Scientist: The target is a lipoprotein from Cytophagales, possibly one domain of it: MKFRLSYVFMVCILAAIVSCKKPNKTTDKPVVIKSLWQVDAKKSYASEEKVVIKFKNISPQALTIYDPLMVEVEQKLANEGSKTQWKKVRWLYCPCGASCPPPPRTMDIDQDQTKTFVWNKIEKWCDAQGKTAQQKATQGTYRLKLTYKNPKTSEREIHYQEFNIE

The starting minibinder is: SLREKAREVVEKLREKLKKGEDVEEFKDEIEDDDEEREIYRGLGRKLSRMEPKKRENILDNMMDMVDDGDEQVVEMLFWWMKAFAQA

Here is the predicted structure of the unmutated complex.
Amino acid sequence: MKFRLSYVFMVCILAAIVSCKKPNKTTDKPVVIKSLWQVDAKKSYASEEKVVIKFKNISPQALTIYDPLMVEVEQKLANEGSKTQWKKVRWLYCPCGASCPPPPRTMDIDQDQTKTFVWNKIEKWCDAQGKTAQQKATQGTYRLKLTYKNPKTSEREIHYQEFNIE
Amino acid sequence: SLREKAREVVEKLREKLKKGEDVEEFKDEIEDDDEEREIYRGLGRKLSRMEPKKRENILDNMMDMVDDGDEQVVEMLFWWMKAFAQA
Repeated sequence: MKFRLSYVFMVCILAAIVSCKKPNKTTDKPVVIKSLWQVDAKKSYASEEKVVIKFKNISPQALTIYDPLMVEVEQKLANEGSKTQWKKVRWLYCPCGASCPPPPRTMDIDQDQTKTFVWNKIEKWCDAQGKTAQQKATQGTYRLKLTYKNPKTSEREIHYQEFNIE
Repeated sequence: SLREKAREVVEKLREKLKKGEDVEEFKDEIEDDDEEREIYRGLGRKLSRMEPKKRENILDNMMDMVDDGDEQVVEMLFWWMKAFAQA
């Protein structure tokens, strides 16, 4: 029964290859930013998939981030000349028709803690009648903005995490 | 969960405002959390002073945020309810 042994051998090889290629991470290649942040994000998100981007504080101290309750996303526009243009994706942080007090300005992320941003890929705004309007984000290139305090200089720094929506 | 807390506040507030604006009834309708009770009372006062059509629209927009798929939207709504109730 050489053919049955051959099938078993091929199945074992395929299973081994699949097992070796099955990472337990949310991304294949975590990115490190200035020895401060380990970023866990996909290059591309499927149409049924939420955008999830994680920033782990890998520094020896707490890191201050700005606008911690906001999900700040921009969409890349088609180039007009040599400069890349980005359009803010509308995102609501208060109910339409109501006054909007300033949101919390800062949050500290302790050592080894993770700040996670989730975006369901829905753009939201207030229409002329003061009602919530919404639209599914289109396919294209986007970036999420993280603003943080550089612990050495005390200055604000911005990291843009690029990703695609399929 | 925070989503369930926000939903409870908004739904009870909408129900109460439709029946009339009795401040004393606000005191007893949120049982489990002093923070939720203070939010409910403050929102009730602010919304009751608005025209009915305006406050109904705001409540509709709040419920849209409660039902949003993103947890950050619900966290922001809860923060906003606290800030607005106290202003």

All structures and binding effects here come from prediction, not laboratory measurement.

What is the expected outcome of the binder substitutions V73->E and M76->A?

Colleague: Probably improved binding, so both enter the parent sequence. In binder helix 4, E73 keeps valine's contact with target W91 and adds a salt bridge to K124 and a hydrogen bond to N120. A76 retains target Y93 but gives up methionine's contacts with L69, M70 and P103, while binder W79 gains Y93. Charge pairing and extra room for the tryptophan may both help.

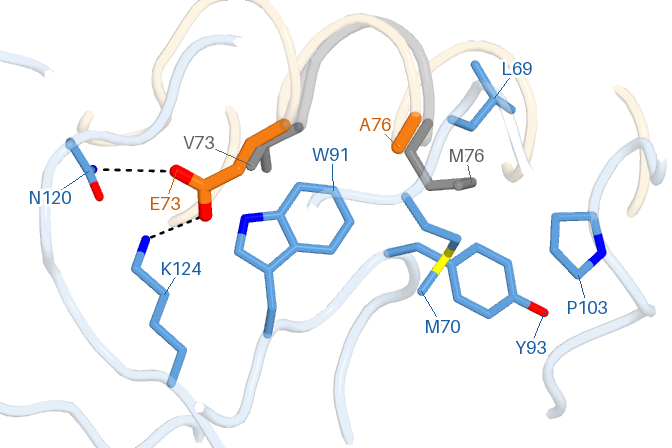
V73->E and M76->A near target W91, Y93, N120 and K124, with old side chains gray, new ones orange and target residues blue. In every panel, a dashed line is a polar contact in that particular model; a bond that most other predictions lack is treated as absent in the text.

Scientist: Say whether A76->V with F84->L raises predicted binding.

Colleague: It doesn't; it lowers it sharply. V76 reaches target L69 and W91 as well as Y93, while L84 only grazes target S99, as phenylalanine did. Valine's branched shape may sit poorly in the helix, but the contacts alone don't explain the drop.

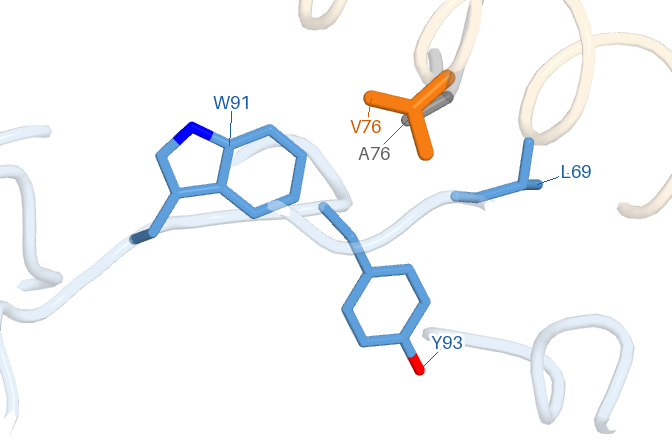
A76->V with target L69, W91 and Y93.

Scientist: Suppose someone swapped in W79->M and W80->M. Would that be an upgrade?

Colleague: No, a large predicted downgrade. Binder W79 covers target L69, Y93 and the prolines from P101 to P104, whereas M79 keeps only L69. W80 lies against target C94, P95 and A98 and hydrogen-bonds to the S99 backbone; M80 shifts toward Y93, C100, P101 and P103. Flat aromatic rings stack well on proline, which flexible methionine probably cannot match.

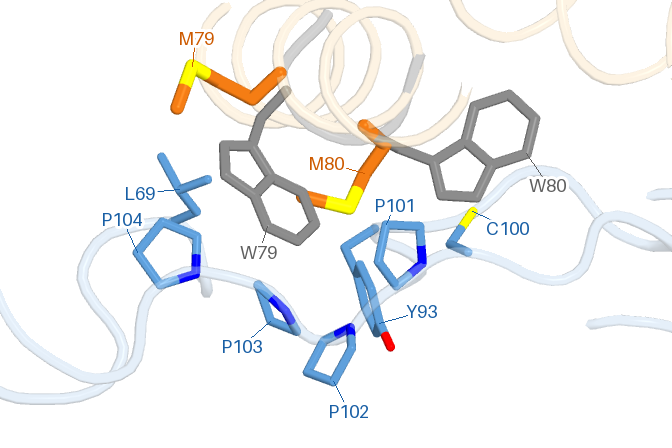
W79->M and W80->M with target L69, Y93 and C100 through P104.

Scientist: Does the variant with D70->Q and F84->E hold onto the target as well as before?

Colleague: No, it is predicted to hold less well. In the binder loop before helix 4, Q70 keeps the hydrogen bond to the target's N120 backbone but trades V118 for W91 and W119. Nearby, binder Q72 moves its backbone hydrogen bonding from target P68 and L69 to T116. E84 only brushes target S99 and P101. Either substitution could be responsible.

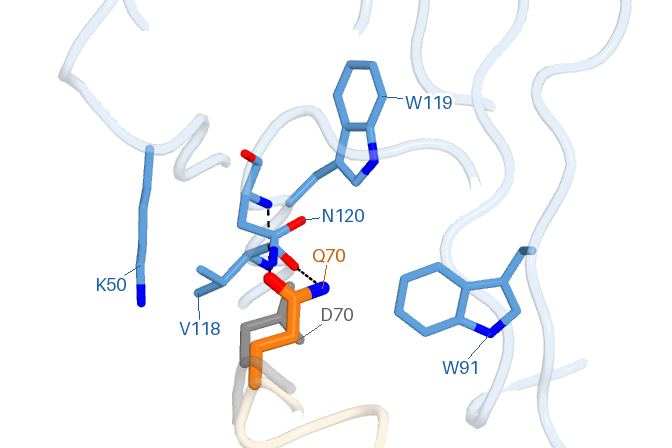
D70->Q with target W91, V118, W119 and N120.

Scientist: Describe how the variant with N61->L and E73->Q binds compared with the parent sequence.

Colleague: Much more weakly in the prediction, which finds no reliable bound arrangement. In helix 3 of the parent sequence, N61 hydrogen-bonds to the backbones of target C96, G130 and T132, and to the T132 side chain. Leucine's side chain cannot do that, and Q73 lacks the charge that pairs with target K124. Both losses may matter.

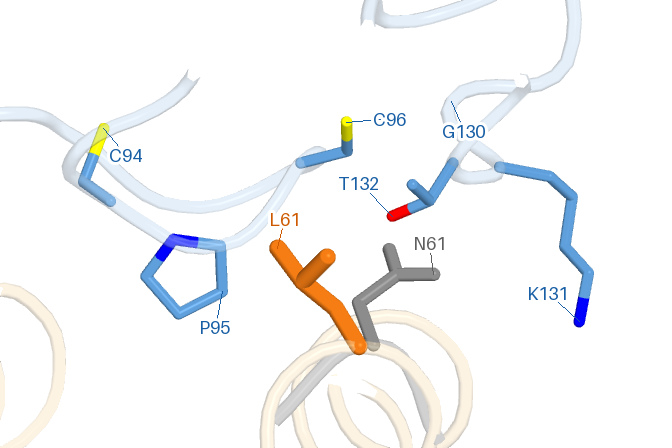
N61->L laid onto the earlier design's pose, with target C96, G130 and T132.

Scientist: Is binding impaired by M62->L with W79->R?

Colleague: Yes, the prediction is severely impaired. Binder L62 rests on target P95 just as methionine did, but R79 keeps only target L69, losing Y93 and the proline run. Binder L77 also loses target P95. I suspect a charged, flexible side chain is a poor cover for that largely nonpolar surface.

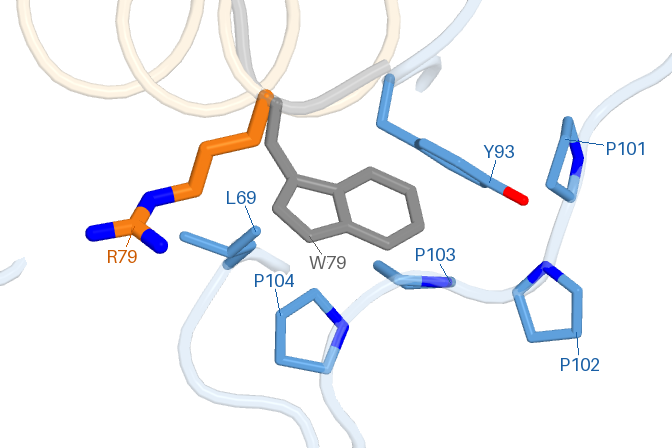
W79->R with target L69, Y93 and P101 through P104.

Scientist: What outcome is expected from A76->E with W79->D?

Colleague: Probably greatly diminished binding. Binder E76 leaves target Y93 for L69 and W91, hydrogen-bonding to the latter. D79 touches only target L69. Every replacement of W79 so far abandons the prolines, which suggests the ring matters, although each comes with another substitution.

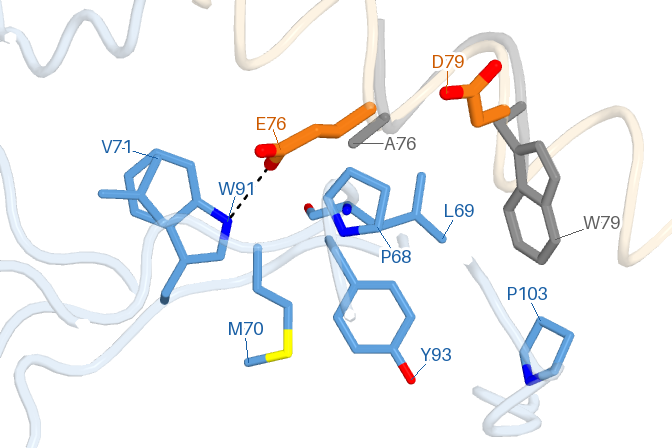
A76->E and W79->D with target L69, W91, Y93 and P103.

Scientist: Do Q72->N and F84->M raise predicted binding?

Colleague: They do, and both join the parent sequence. Binder Q72 hydrogen-bonds to the backbone of target P68 and L69. The shorter N72 bonds instead to the backbone of T116 and V118 in a target strand, keeping V71 and releasing W91. M84 settles against target S99, which phenylalanine only grazed. The amide may fit that strand well, but the credit can't be divided.

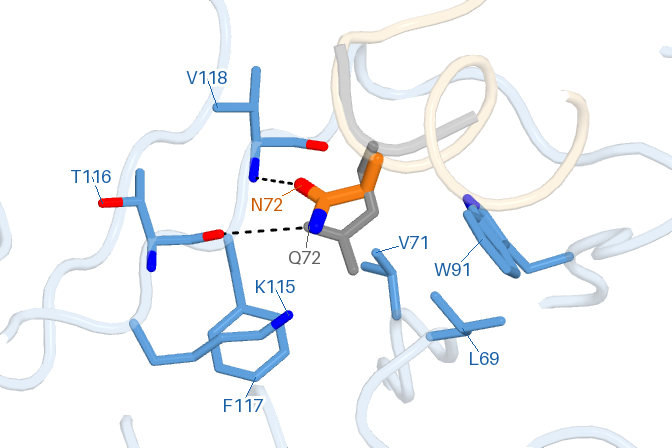
Q72->N with target L69, V71, W91, T116 and V118.

Scientist: Would swapping in Q86->K and A87->Q be an upgrade?

Colleague: No, more of a wash in the prediction, so the parent sequence stays. Both lie at the binder's C-terminus. Position 86 has no lasting target contact with either residue, and Q87 merely skims target P101.

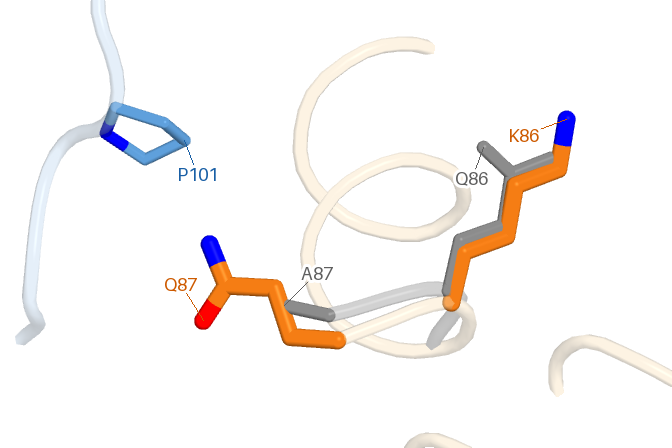
Q86->K and A87->Q with target P101.

Scientist: With M65->W and E71->I, does the binder hold on as well as before?

Colleague: No, its predicted hold is far weaker. Binder M65 lies against target C94 and P95; the bulkier W65 reaches L92, Y93 and C94 but loses P95. Binder I71 keeps target V118 but forfeits glutamate's salt bridge to K50. Poorer fit, lost charge pairing or both could explain it.

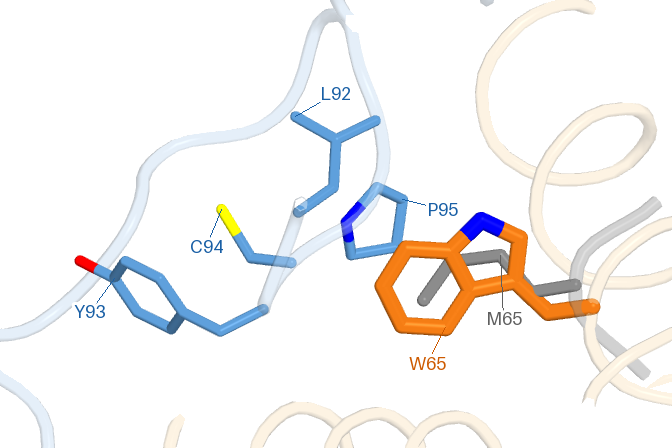
M65->W with target L92, Y93, C94 and P95.

Scientist: How does the variant with M63->L and A87->Q compare with the parent sequence?

Colleague: It is predicted to bind about equally, and neither substitution is kept. Binder position 63 is in helix 3, but neither methionine nor leucine engages the target steadily. Q87 again only skims target P101.

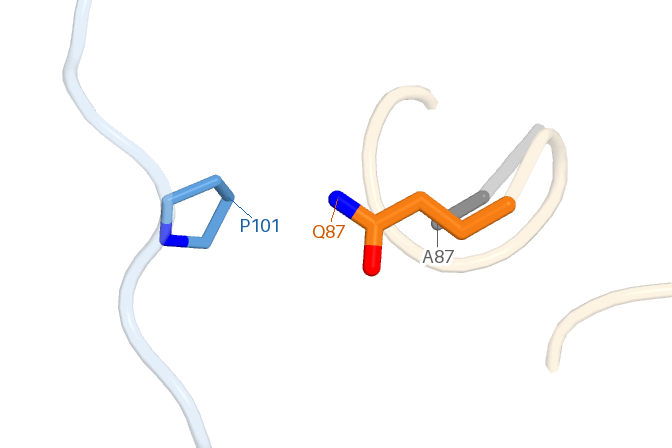
A87->Q with target P101.

Scientist: Is binding impaired by D67->N with D68->N?

Colleague: No, predicted binding is preserved, with no gain to carry forward. Binder position 67 stays clear of the target. Position 68 goes from a backbone hydrogen bond with target N120 to a faint touch, while binder D64 gains a salt bridge to target K124. These charges at the end of helix 3 seem dispensable.

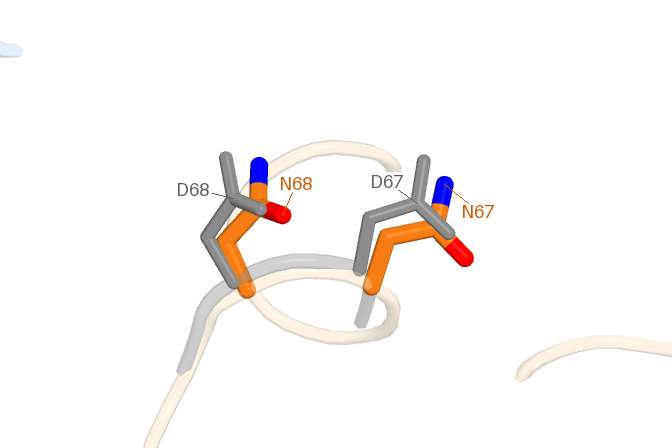
D67->N and D68->N, with no target residue close enough to draw.

Scientist: What is the expected outcome of R14->K with Q86->K?

Colleague: Probably unchanged binding, leaving the parent sequence as it is. Binder position 14 stays positively charged in helix 1, and neither position makes steady target contact before or after.

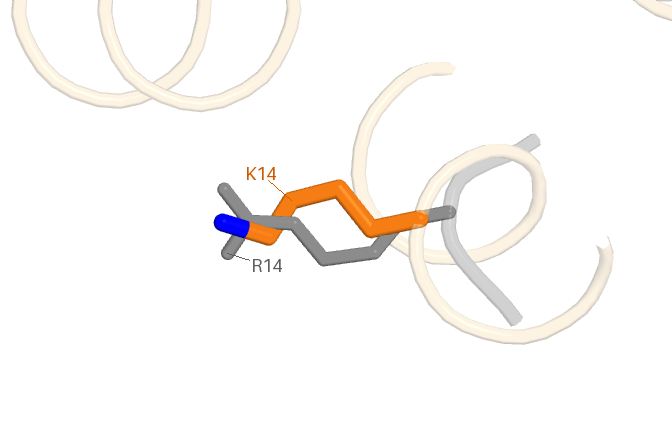
R14->K, with no target residue close enough to draw.

Scientist: Say whether D68->N with Q86->K raises predicted binding.

Colleague: It doesn't; binding is flat, and neither is kept. Here binder N68 retains the hydrogen bond to target N120, which uses the binder's backbone and so need not depend on aspartate. Binder D64 again pairs with target K124, and K86 remains uninvolved.

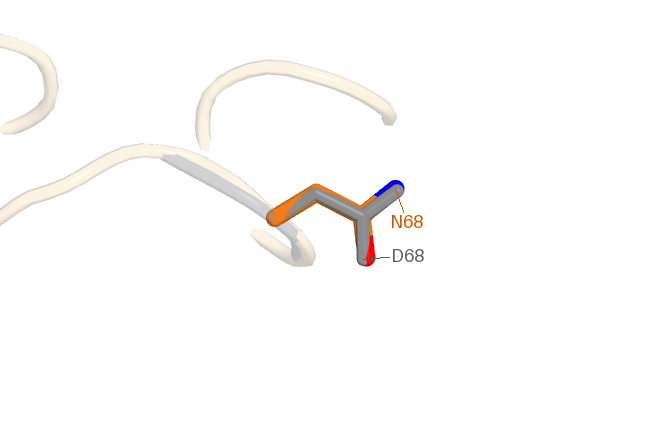
D68->N, with no target residue close enough to draw.

Scientist: Suppose someone swapped in E29->D and Q86->K. Is that an upgrade?

Colleague: No, another predicted wash, so the parent sequence stands. D29 shortens an acidic side chain in a binder loop, and neither it nor K86 gains a steady partner on the target.

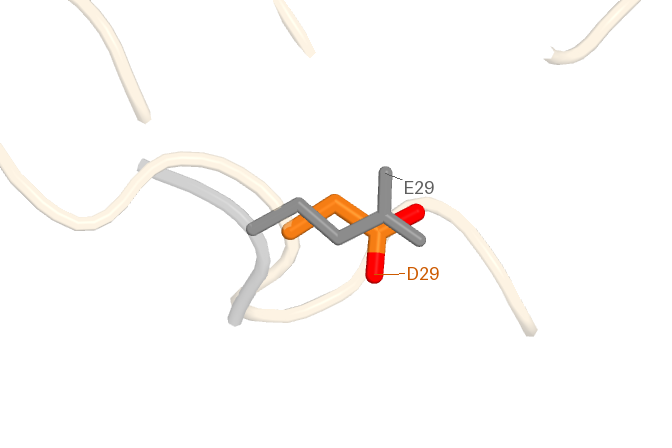
E29->D, with no target residue close enough to draw.

Scientist: Does the variant with D70->N and N72->Q hold on as well as before?

Colleague: No, it is modelled as holding less well. Binder N70 adds contact with target W91 but loses the hydrogen bond to the N120 backbone. Q72 keeps asparagine's bonds to target T116 and V118 and also touches W91 and F117. Binder E71 loses its salt bridge to target K50, while E75 gains one to K115. Broader contact doesn't guarantee improvement, and the cause remains ambiguous.

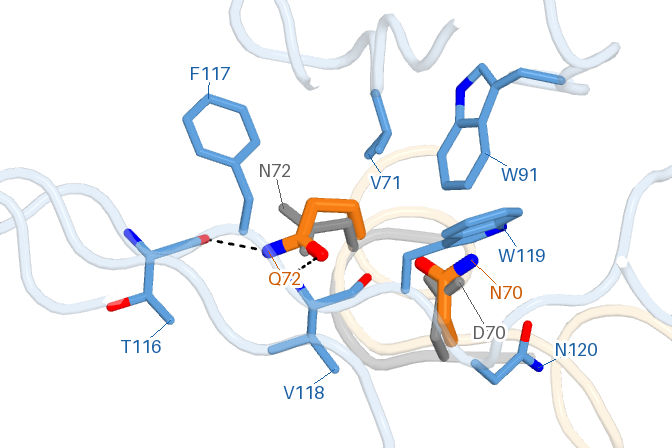
D70->N and N72->Q with target W91 and T116 through N120.

Scientist: Describe how the variant with N61->L and M84->L compares with the parent sequence.

Colleague: It is predicted to bind far more weakly. Binder L61 touches target A98 but loses asparagine's hydrogen bonds to C96, G130 and T132. Neighbouring N57 and I58 lose their target contacts too, and L84 leaves target S99. Both trials with L61 fare badly, suggesting that asparagine anchors helix 3, though neither isolates it.

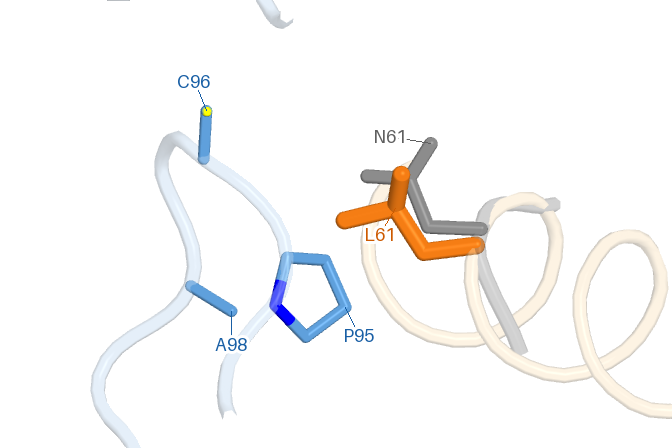
N61->L with target P95, C96 and A98, the old binder laid onto the new pose.

Scientist: Is binding impaired by M62->F with D70->Q?

Colleague: Yes, heavily in the prediction, with no trustworthy placement of the binder. In the parent sequence, M62 rests on target P95, and D70 sits against target V118, W119 and N120. Rigid phenylalanine might crowd P95, and Q70 appeared in an earlier weaker variant, but there are no dependable new contacts to check.

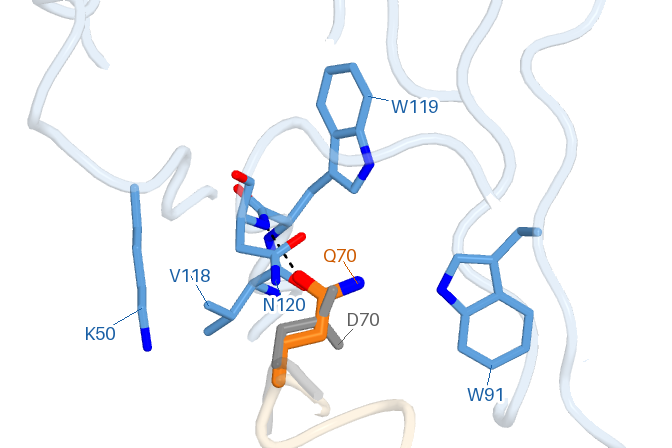
D70->Q with target W91, V118, W119 and N120.

Scientist: Which design is best overall?

Colleague: The one carrying Q72->N, V73->E, M76->A and F84->M, with a confidently modelled interface and far better predicted binding than the start: SLREKAREVVEKLREKLKKGEDVEEFKDEIEDDDEEREIYRGLGRKLSRMEPKKRENILDNMMDMVDDGDENEVEALFWWMKAMAQA

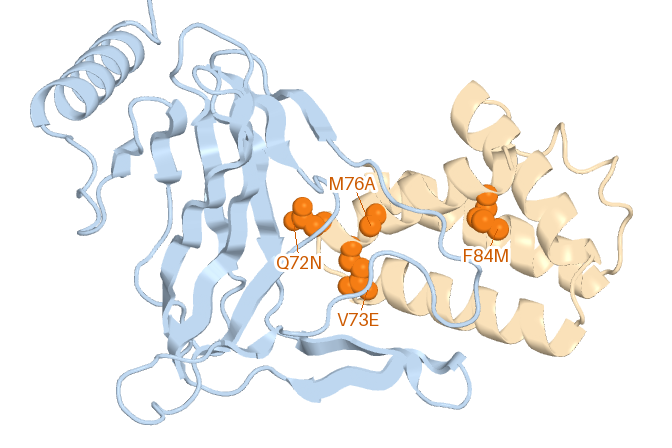
The final complex, with the target pale blue, the binder pale orange and side chains that differ from the start as orange spheres.

Scientist: What does this target want from a binder?

Colleague: The predictions favor nonpolar cover for its proline-rich loop: binder W79 over target Y93 and P101 through P104, and W80, M62 and M65 around target P95. Beside these they favor a small residue at binder position 76 and methionine at 84, against target S99.

They also favor well-placed polar groups. Binder N61 bonds to target C96, G130 and T132, D70 to N120, and N72 to T116 and V118. Binder E71 and E73 pair with target K50 and K124.

Since substitutions come in pairs, individual effects are inferred. Still, the predictions argue against replacing the tryptophans, putting leucine at binder position 61, adding large aromatics at 62 or 65, or removing the acids at 70, 71 and 73. The substitutions tried at binder positions 14, 29, 63, 67, 68, 86 and 87 make little predicted difference.